The binder covers a surface of cytidine deaminase made mostly of loops, with short stretches of helix among them and a mix of aromatic, aliphatic and polar side chains. Every structure and every effect on binding described here is a computed estimate, plausible but never measured.

The target sequence: MEDLLLMAREASRRAYAPYSGIRVGAAVLTEKGAFPGANVENASYGLTVCAERVAVFKAIYAGAREIRAVAVYSDDVFPLPCGACLQVISEFGSPETTILVAGRGLSRTFTLRELLPHPFPGEGPDQEAQEEQGDGVDGGREEEG

The starting binder: RRRRSRRAERRRRILRIIIYALMTMRPDEPYFEDFVAQYVDDPDDEEAYERVLRVYRRAGPQAALRAARRMLAQ

Computed backbone of the complex, before any changes:
């Protein structure tokens, strides 16, 4: 997804990073299109918001519910997503969600499963998509009724 | 003089990276050490990282952030 990565790169120019100087951009591809975000640092340790989460929150506010891919870009670092961002992505994605990371001349593609193999389970679109597509595994879902 | 300027610039870069990591992830997260390790190339970089990490372990993330910022200002 070259277009998604380009959107993330452009978004990184909008970062607010006066404390570290490290600018990160992200773009999330959803069923409603792509949404960019950039990191917003805060003087209080716990209040910094990563680029990925800014992008997700904008997408959800716009009505999106399914994250299909995420791109993360920085000129300054190779911006592997932190655990908090991966958990937020997993709420609306699946283990197969593609995460593209680029920075400092490196580019790598991961699946969400590779980066966060054991997330807290959510009620996101993964369960709805399974039900709409039928089943490959019959487990307790049919018994539940 | 040129060597000292290059070392000073590299030290500032690693300190900015440490500050970013402290603001976005906790040092005990599975990715924190791997992330910072990408940028630690020589003894001076490692020393700066270890000094900040000692402050984190002793006094928590806000103290570590203040220490890293003070080191950056020097």
């Amino acid at each position: 997804m070259e277009d998604l990565l380009l959107m993330a790169r452009e978004a990184s120019r909008r970062a607010y990073a006066p404390y570290s100087g490290i600018r990160v951009g992200a773009a999330v591809l959803t069923e409603k299109g792509a949404f960019p975000g950039a990191n917003v640092e805060n003087a209080s340790y716990g209040l910094t918001v990563c680029a990925e989460r800014v992008a997700v929150f904008k997408a959800i506010y716009a009505g999106a519910r399914e994250i299909r891919a995420v791109a993360v870009y920085s000129d300054d670092v190779f911006p592997l997503p932190c655990g908090a961002c991966l958990q937020v992505i997993s709420e609306f994605g699946s283990p197969e969600t593609t995460i593209l990371v680029a920075g400092r001349g490196l580019s790598r593609t991961f699946t969400l499963r590779e980066l966060l193999p054991h997330p807290f389970p959510g009620e996101g679109p993964d369960q709805e998509a399974q039900e709409e597509q039928g089943d490959g595994v019959d487990g307790g879902r049919e018994e539940e009724g | 003089r040129r060597r000292r300027s290059r070392r000073a610039e590299r030290r500032r870069r690693i300190l900015r990276i440490i500050i970013y990591a402290l603001m976005t992830m906790r040092p005990d997260e599975p990715y924190f050490e791997d992330f910072v390790a990408q940028y630690v190339d020589d003894p001076d970089d490692e020393e700066a990282y270890e000094r900040v990490l000692r402050v984190y372990r002793r006094a928590g993330p806000q103290a570590a952030l203040r220490a890293a910022r003070r080191m950056l200002a020097q």

The binder has four helices. The first lies along the target's loop from Tyr19 to Val24, the second reaches the target's Val77 and Arg104, and the fourth meets the target's Tyr19 and Tyr45. All substitutions are in the binder.

The first round changes Met25 to Ala, Arg26 to Tyr, Glu33 to Ile and Gln62 to Asp, and predicted binding improves. In the loop after helix 1, Arg26 only grazed the target's Tyr45, whereas the new ring rests against both Tyr45 and Gly46. Ala25 still brushes the target's Cys82, Ile33 makes no lasting contact, and Asp62 gives up a hydrogen bond to the Tyr45 backbone. The binder's Thr24 and Tyr31 now also pack against Cys82, and Tyr31 hydrogen-bonds to the backbone of the target's Leu80. The credit cannot be divided, and all four substitutions are carried forward.

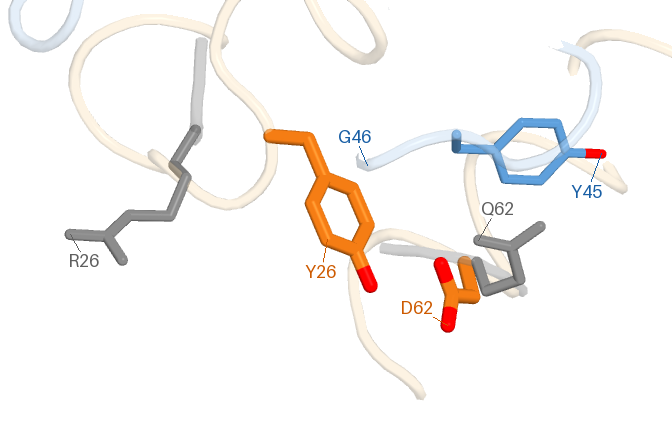
Arg26 to Tyr and Gln62 to Asp near the target's Tyr45 and Gly46, with old side chains gray, new ones orange and target residues blue. Each close-up shows one of several predicted models, with close polar atoms joined by dashes; the text follows the consensus of the predictions, so the two can differ.

With Ile17 to Asn, Ile19 to Leu, Ala25 to Val and Leu65 to Glu in place, the binder is predicted to fall far short of the best design so far. No reliable complex emerges, so only the old contacts can guide us. Ile17 lay against the target's Ile22, Ile19 against its Tyr19 and Ser20, and Leu65 against its Tyr45. Putting polar groups into two of these greasy contacts is plausibly costly.

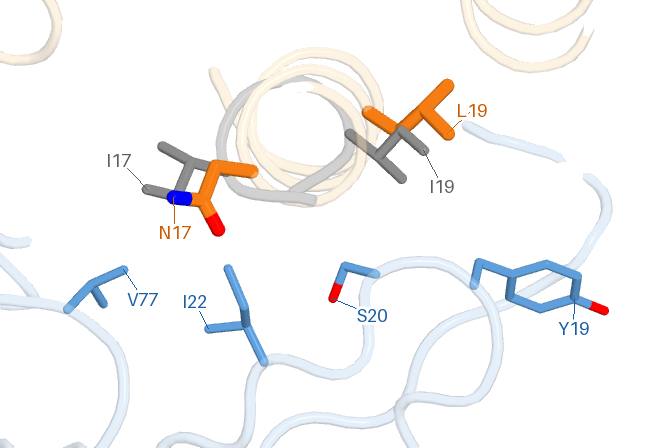
Ile19 to Leu and Ile17 to Asn, laid onto the earlier pose beside the target's Tyr19, Ser20, Ile22 and Val77.

Next come Ile17 to Gln, Ile19 to Val, Tyr26 to Lys and Leu72 to Ala: a much worse binder in the prediction, again with no dependable pose. Both helix 1 isoleucines are disturbed and the ring on the target's Tyr45 is gone, while Leu72 had only skimmed the target's Tyr19. No single cause can be picked out.

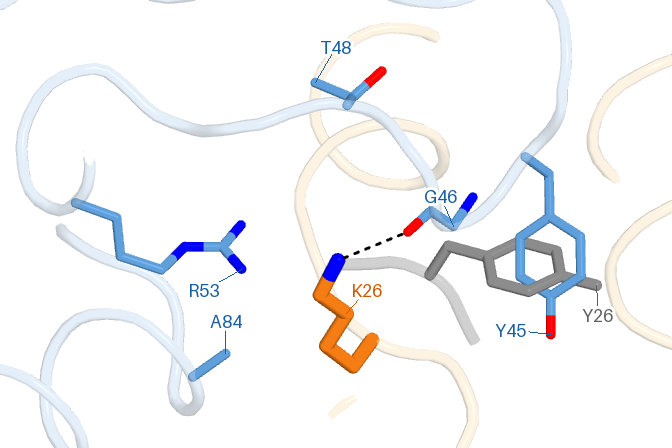
Tyr26 to Lys near the target's Tyr45, Gly46, Thr48 and Arg53.

Computed binding after Ile17 to Met and Tyr26 to Gln is weaker. Met17 lies against the target's Val77 instead of Ile22, and the binder's Phe35 loses its own contact with Val77. Gln26 finds no steady partner, which suggests that a flexible amide is a poor stand-in for a ring on the target's Tyr45 and Gly46, though either substitution could be responsible.

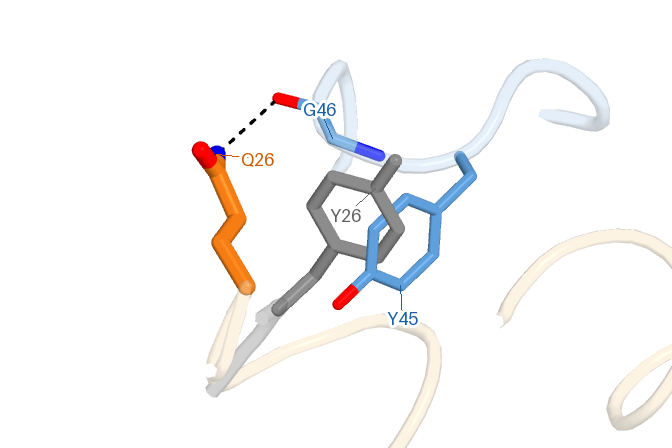
Tyr26 to Gln beside the target's Tyr45 and Gly46.

When Arg16 to Tyr is introduced alone, predicted binding declines. The arginine, in helix 1, lay along the target's Ser20 and Gly21 and hydrogen-bonded to the backbone of both. Tyrosine keeps only the packing on Ser20. An exposed loop backbone probably suits a long, flexible donor better than a rigid ring.

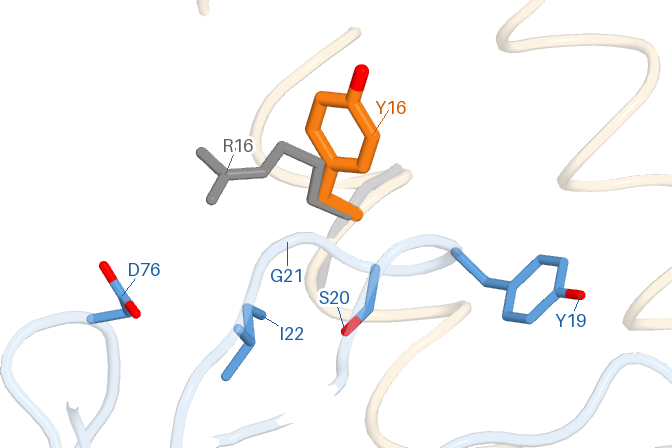
Arg16 to Tyr beside the target's Ser20, Gly21 and Ile22.

Carrying Ile17 to Ser, Tyr20 to Trp, Tyr39 to Phe and Arg69 to Leu, the binder underperforms the best design so far in the model, and its placement is uncertain. Serine offers little to the target's Ile22, and tryptophan may crowd the spot on Ile22 and Val24 where Tyr20 sat. Phe39 and Leu69 cannot make their predecessors' hydrogen bonds, to the target's Phe78 backbone and Tyr45 respectively.

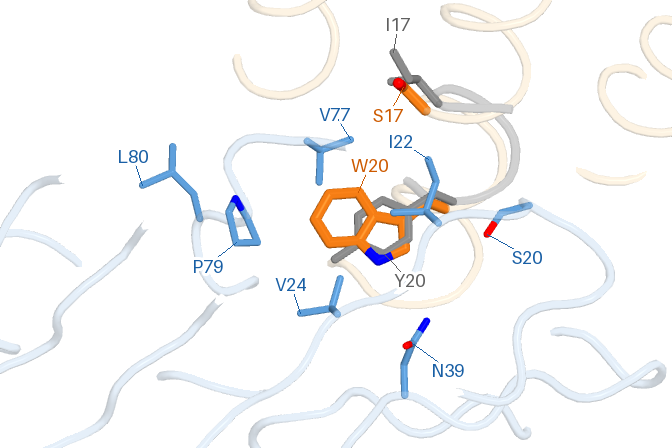
Tyr20 to Trp and Ile17 to Ser near the target's Ile22, Val24 and Val77.

Arg16 to Ile together with Met23 to Phe gives a far worse predicted binder, with no convincing pose. Isoleucine cannot supply the arginine's hydrogen bonds. Met23 fitted among the target's Tyr19, Glu41, Tyr45 and Thr48, a niche that may accept a pliable chain more readily than a stiff ring.

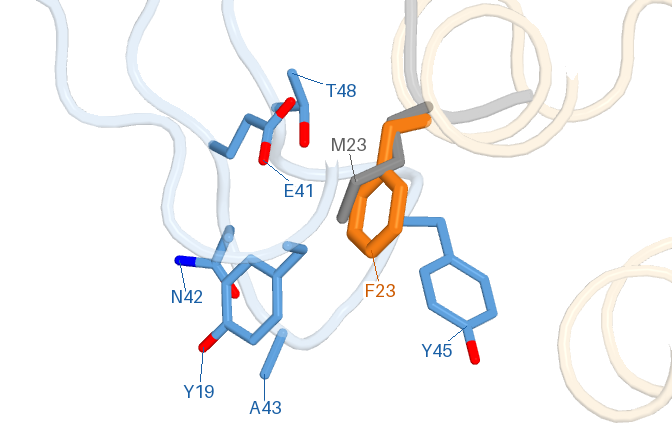
Met23 to Phe among the target's Tyr19, Glu41, Tyr45 and Thr48.

Modelled binding after Ile17 to Val and Tyr20 to Thr is much weaker, and the complex is no longer well defined. Both side chains shrink on the same face of helix 1, presumably leaving the target's hydrophobic Ile22 and Val24 poorly covered.

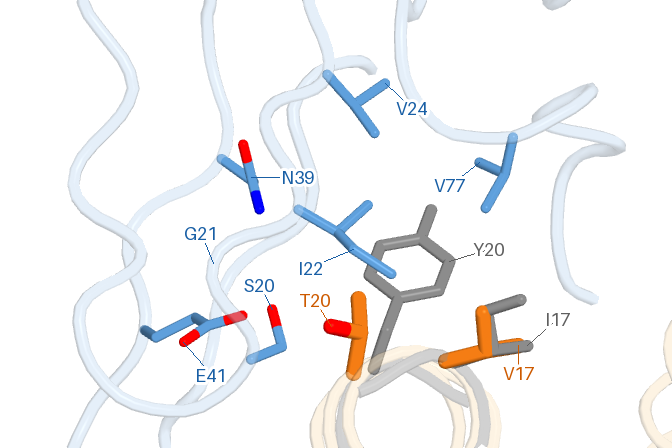
Tyr20 to Thr and Ile17 to Val, laid onto the earlier pose near the target's Ile22, Val24 and Val77.

When Thr24 to His, Tyr39 to Phe, Leu53 to Phe and Val55 to Thr go in, predicted binding drops, without a trustworthy pose to inspect. Histidine may be too bulky where Thr24 met the target's Cys82, and Phe39 again lacks the hydroxyl for the target's Phe78 backbone. Positions 53 and 55, in helix 3, had no regular target contact, so any effect there is probably on the fold.

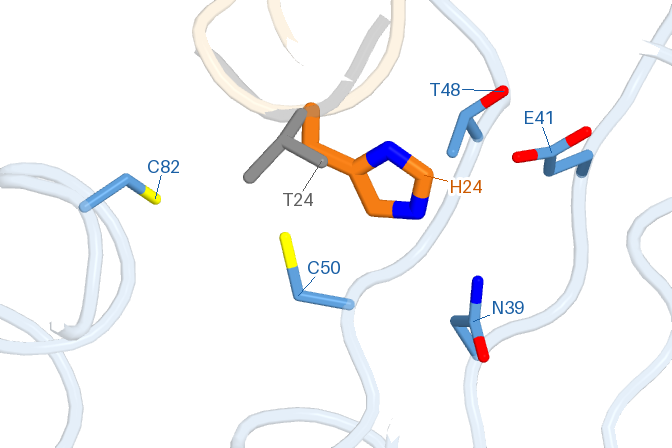
Thr24 to His near the target's Thr48, Cys50 and Cys82.

With just Ile17 to Asn and Ile19 to Leu, the binder is expected to do far worse than the best design so far, and it cannot be placed with confidence. This pair from the second round is thus damaging by itself. Asparagine brings an amide to the target's Ile22, and leucine shifts the branch point against the target's Tyr19 and Ser20. Their shares remain unresolved.

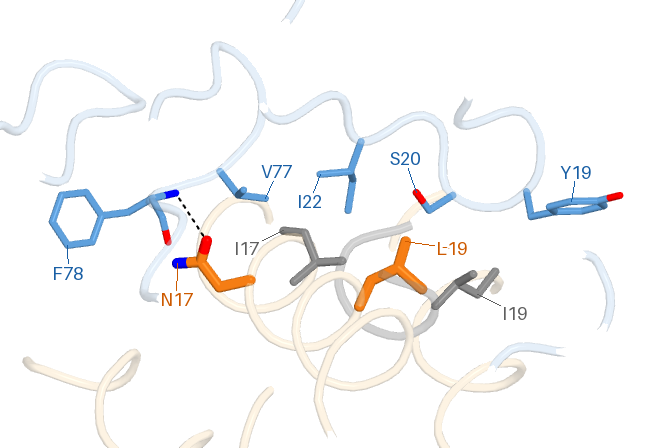
Ile19 to Leu and Ile17 to Asn beside the target's Tyr19, Ser20, Ile22 and Val77.

Tyr20 to Leu on its own: a much poorer binder by prediction, with no reliable pose. Hydrophobicity alone is apparently not enough over the target's Ile22 and Val24. Since the variants with Trp and Thr here also lost ground, albeit alongside other changes, the site may need tyrosine's particular size and shape.

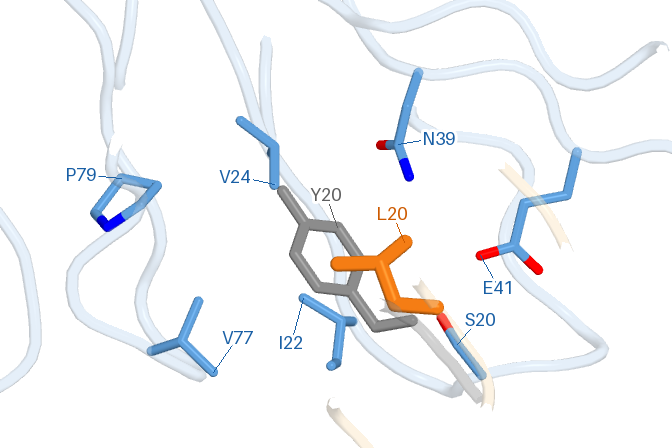
Tyr20 to Leu near the target's Ile22, Val24, Asn39 and Glu41.

Predicted binding after Arg16 to Tyr and Tyr31 to Phe is far weaker, and the pose becomes uncertain. Arg16 to Tyr alone cost less and kept a defined complex, so the extra loss points to the hydroxyl of Tyr31 in helix 2. Phenylalanine could still cover the target's Cys82, but it cannot hydrogen-bond to the target's Leu80 backbone.

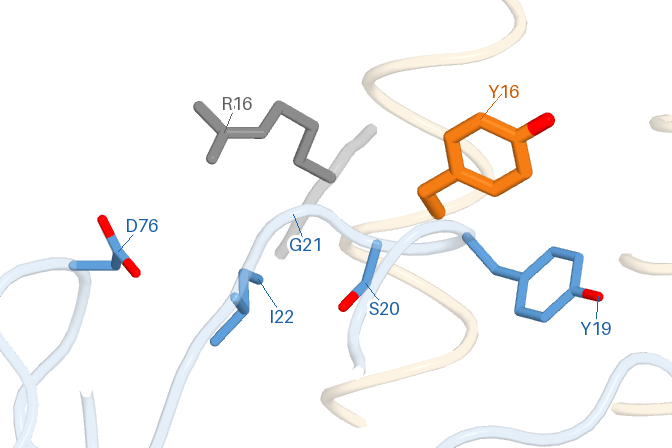
Arg16 to Tyr near the target's Tyr19, Ser20 and Gly21.

When Leu65 to Val is introduced in helix 4, computed binding improves, and the substitution is kept. Both residues pack against the target's Tyr45, so the contacts do not explain the gain. The shorter side chain may simply fit the ring more comfortably.

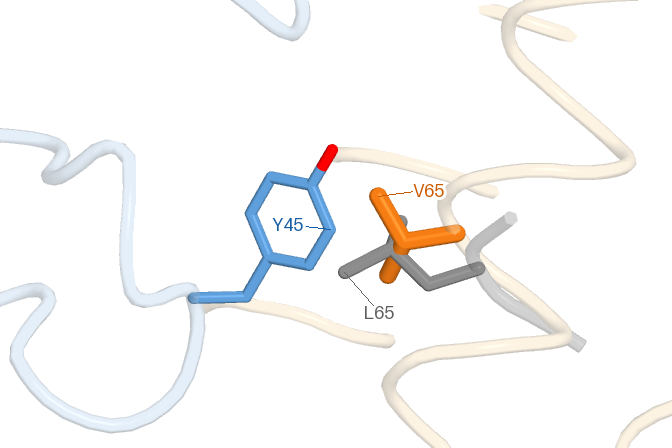
Leu65 to Val against the target's Tyr45.

With Ile17 to Thr, the binder is predicted to trail the best design so far. In that design Ile17 rests on the target's Val77, and threonine does too. The likely difference is that a smaller, partly polar side chain buries the valine less well.

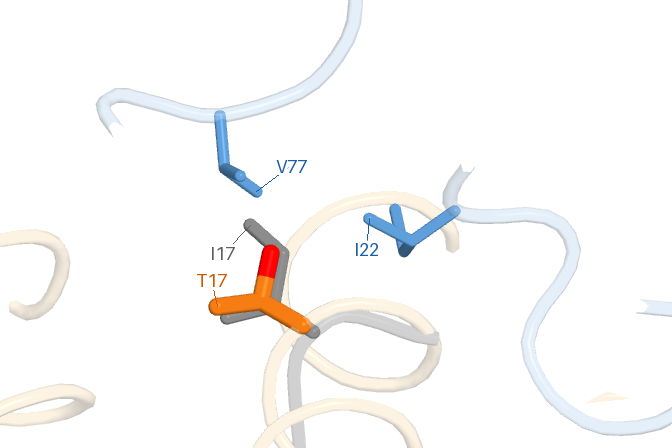
Ile17 to Thr near the target's Ile22 and Val77.

Thr24 to Asn with Pro27 to Gly makes a better predicted binder, and both are adopted. Thr24 packed against the target's Cys50 and Cys82, while Asn24 only skims these and the nearby Thr48 and Arg53. Neither residue at 27 holds a target contact. The contacts leave the gain unexplained, although glycine might let the binder's loop settle more easily.

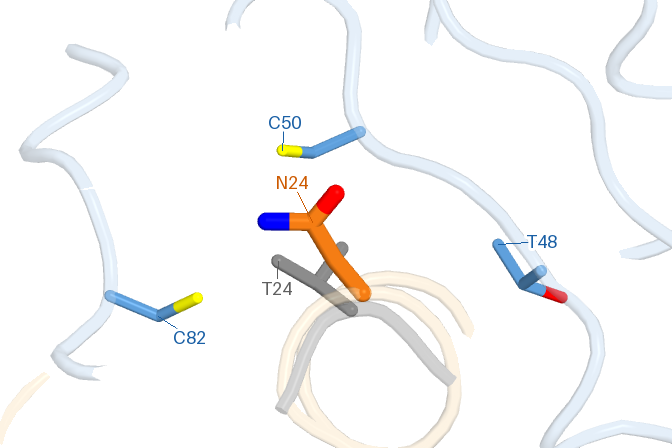
Thr24 to Asn near the target's Thr48, Cys50 and Cys82.

Modelled binding after Arg13 to Leu, Pro30 to Asp, Ala37 to Glu and Glu46 to Arg is stronger, and all four stay. Arg13, in helix 1, hydrogen-bonded to the backbone of the target's Asp76 but also pressed its positive charge against the target's Arg104. Leu13 gives up the bond and only grazes Arg104. Relief of repulsion is a reasonable explanation, but the other three, which make no steady target contact, could contribute.

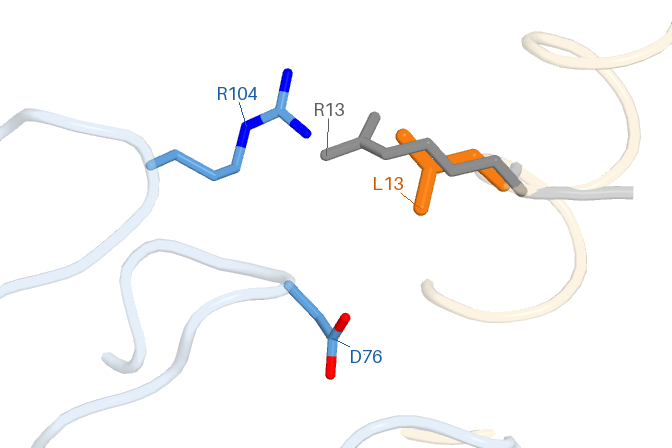
Arg13 to Leu near the target's Asp76 and Arg104.

When Ile19 to Met, Tyr20 to Asn, Tyr26 to Phe and Arg69 to Tyr are introduced, predicted binding falls sharply and no clear pose remains. Losing the Tyr20 ring is a likely cause, given the result with leucine. However, the other substitutions all alter residues that meet the target's Tyr19 or Tyr45 and may add to the damage.

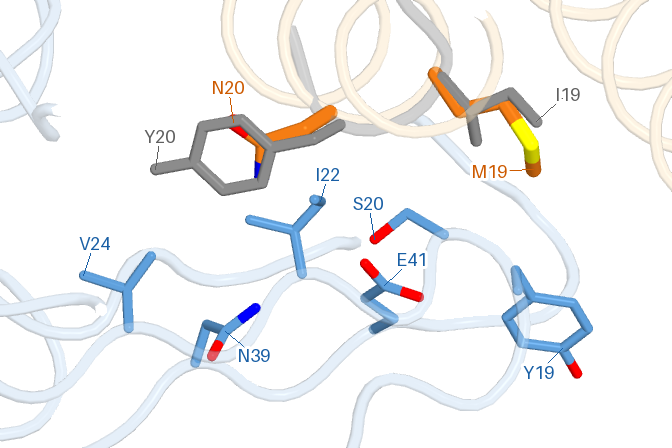
Tyr20 to Asn and Ile19 to Met near the target's Tyr19, Ser20, Ile22 and Val24.

The best design overall comes from the sixteenth round and includes the substitutions kept from the first, thirteenth and fifteenth. It is predicted to bind far better than the start, with a confidently modelled interface.

Its sequence: RRRRSRRAERRRLILRIIIYALMNAYGDEDYFIDFVEQYVDDPDDREAYERVLRVYRRAGPDAAVRAARRMLAQ

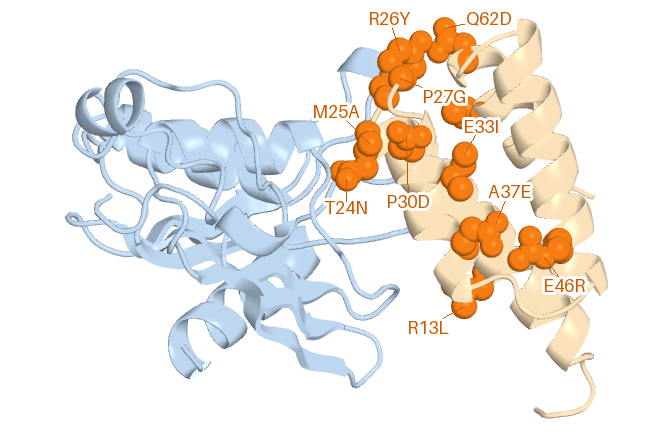
The final complex, with the target pale blue, the binder pale orange and the side chains that differ from the start as orange spheres.

The predictions favor a binder whose first helix fits closely along the target's loops. That means Tyr20 over the target's Ile22 and Val24, a fully hydrophobic Ile17 on its Val77, and Arg16 along its Ser20 and Ile22, although the arginine's earlier hydrogen bonds are absent from the final model. Ile19 and Met23 cover the target's Tyr19 and look worth keeping, though neither was changed alone. Around the target's Tyr45, the favored arrangement is the ring of Tyr26, a compact Val65 and a hydrogen bond from Arg69. Helix 2 supplies Phe35 against the target's Val77, and the hydroxyls of Tyr31 and Tyr39 for the backbone of the target's Leu80 and Phe78, with firmer evidence for Tyr31. Small Ala25 sits against the target's Cys82.

The predictions argue against replacing Tyr20, making position 17 smaller or more polar, trading Arg16 for a ring and stripping those tyrosine hydroxyls. More tentatively, they also disfavor a positive charge at position 13, next to the target's Arg104.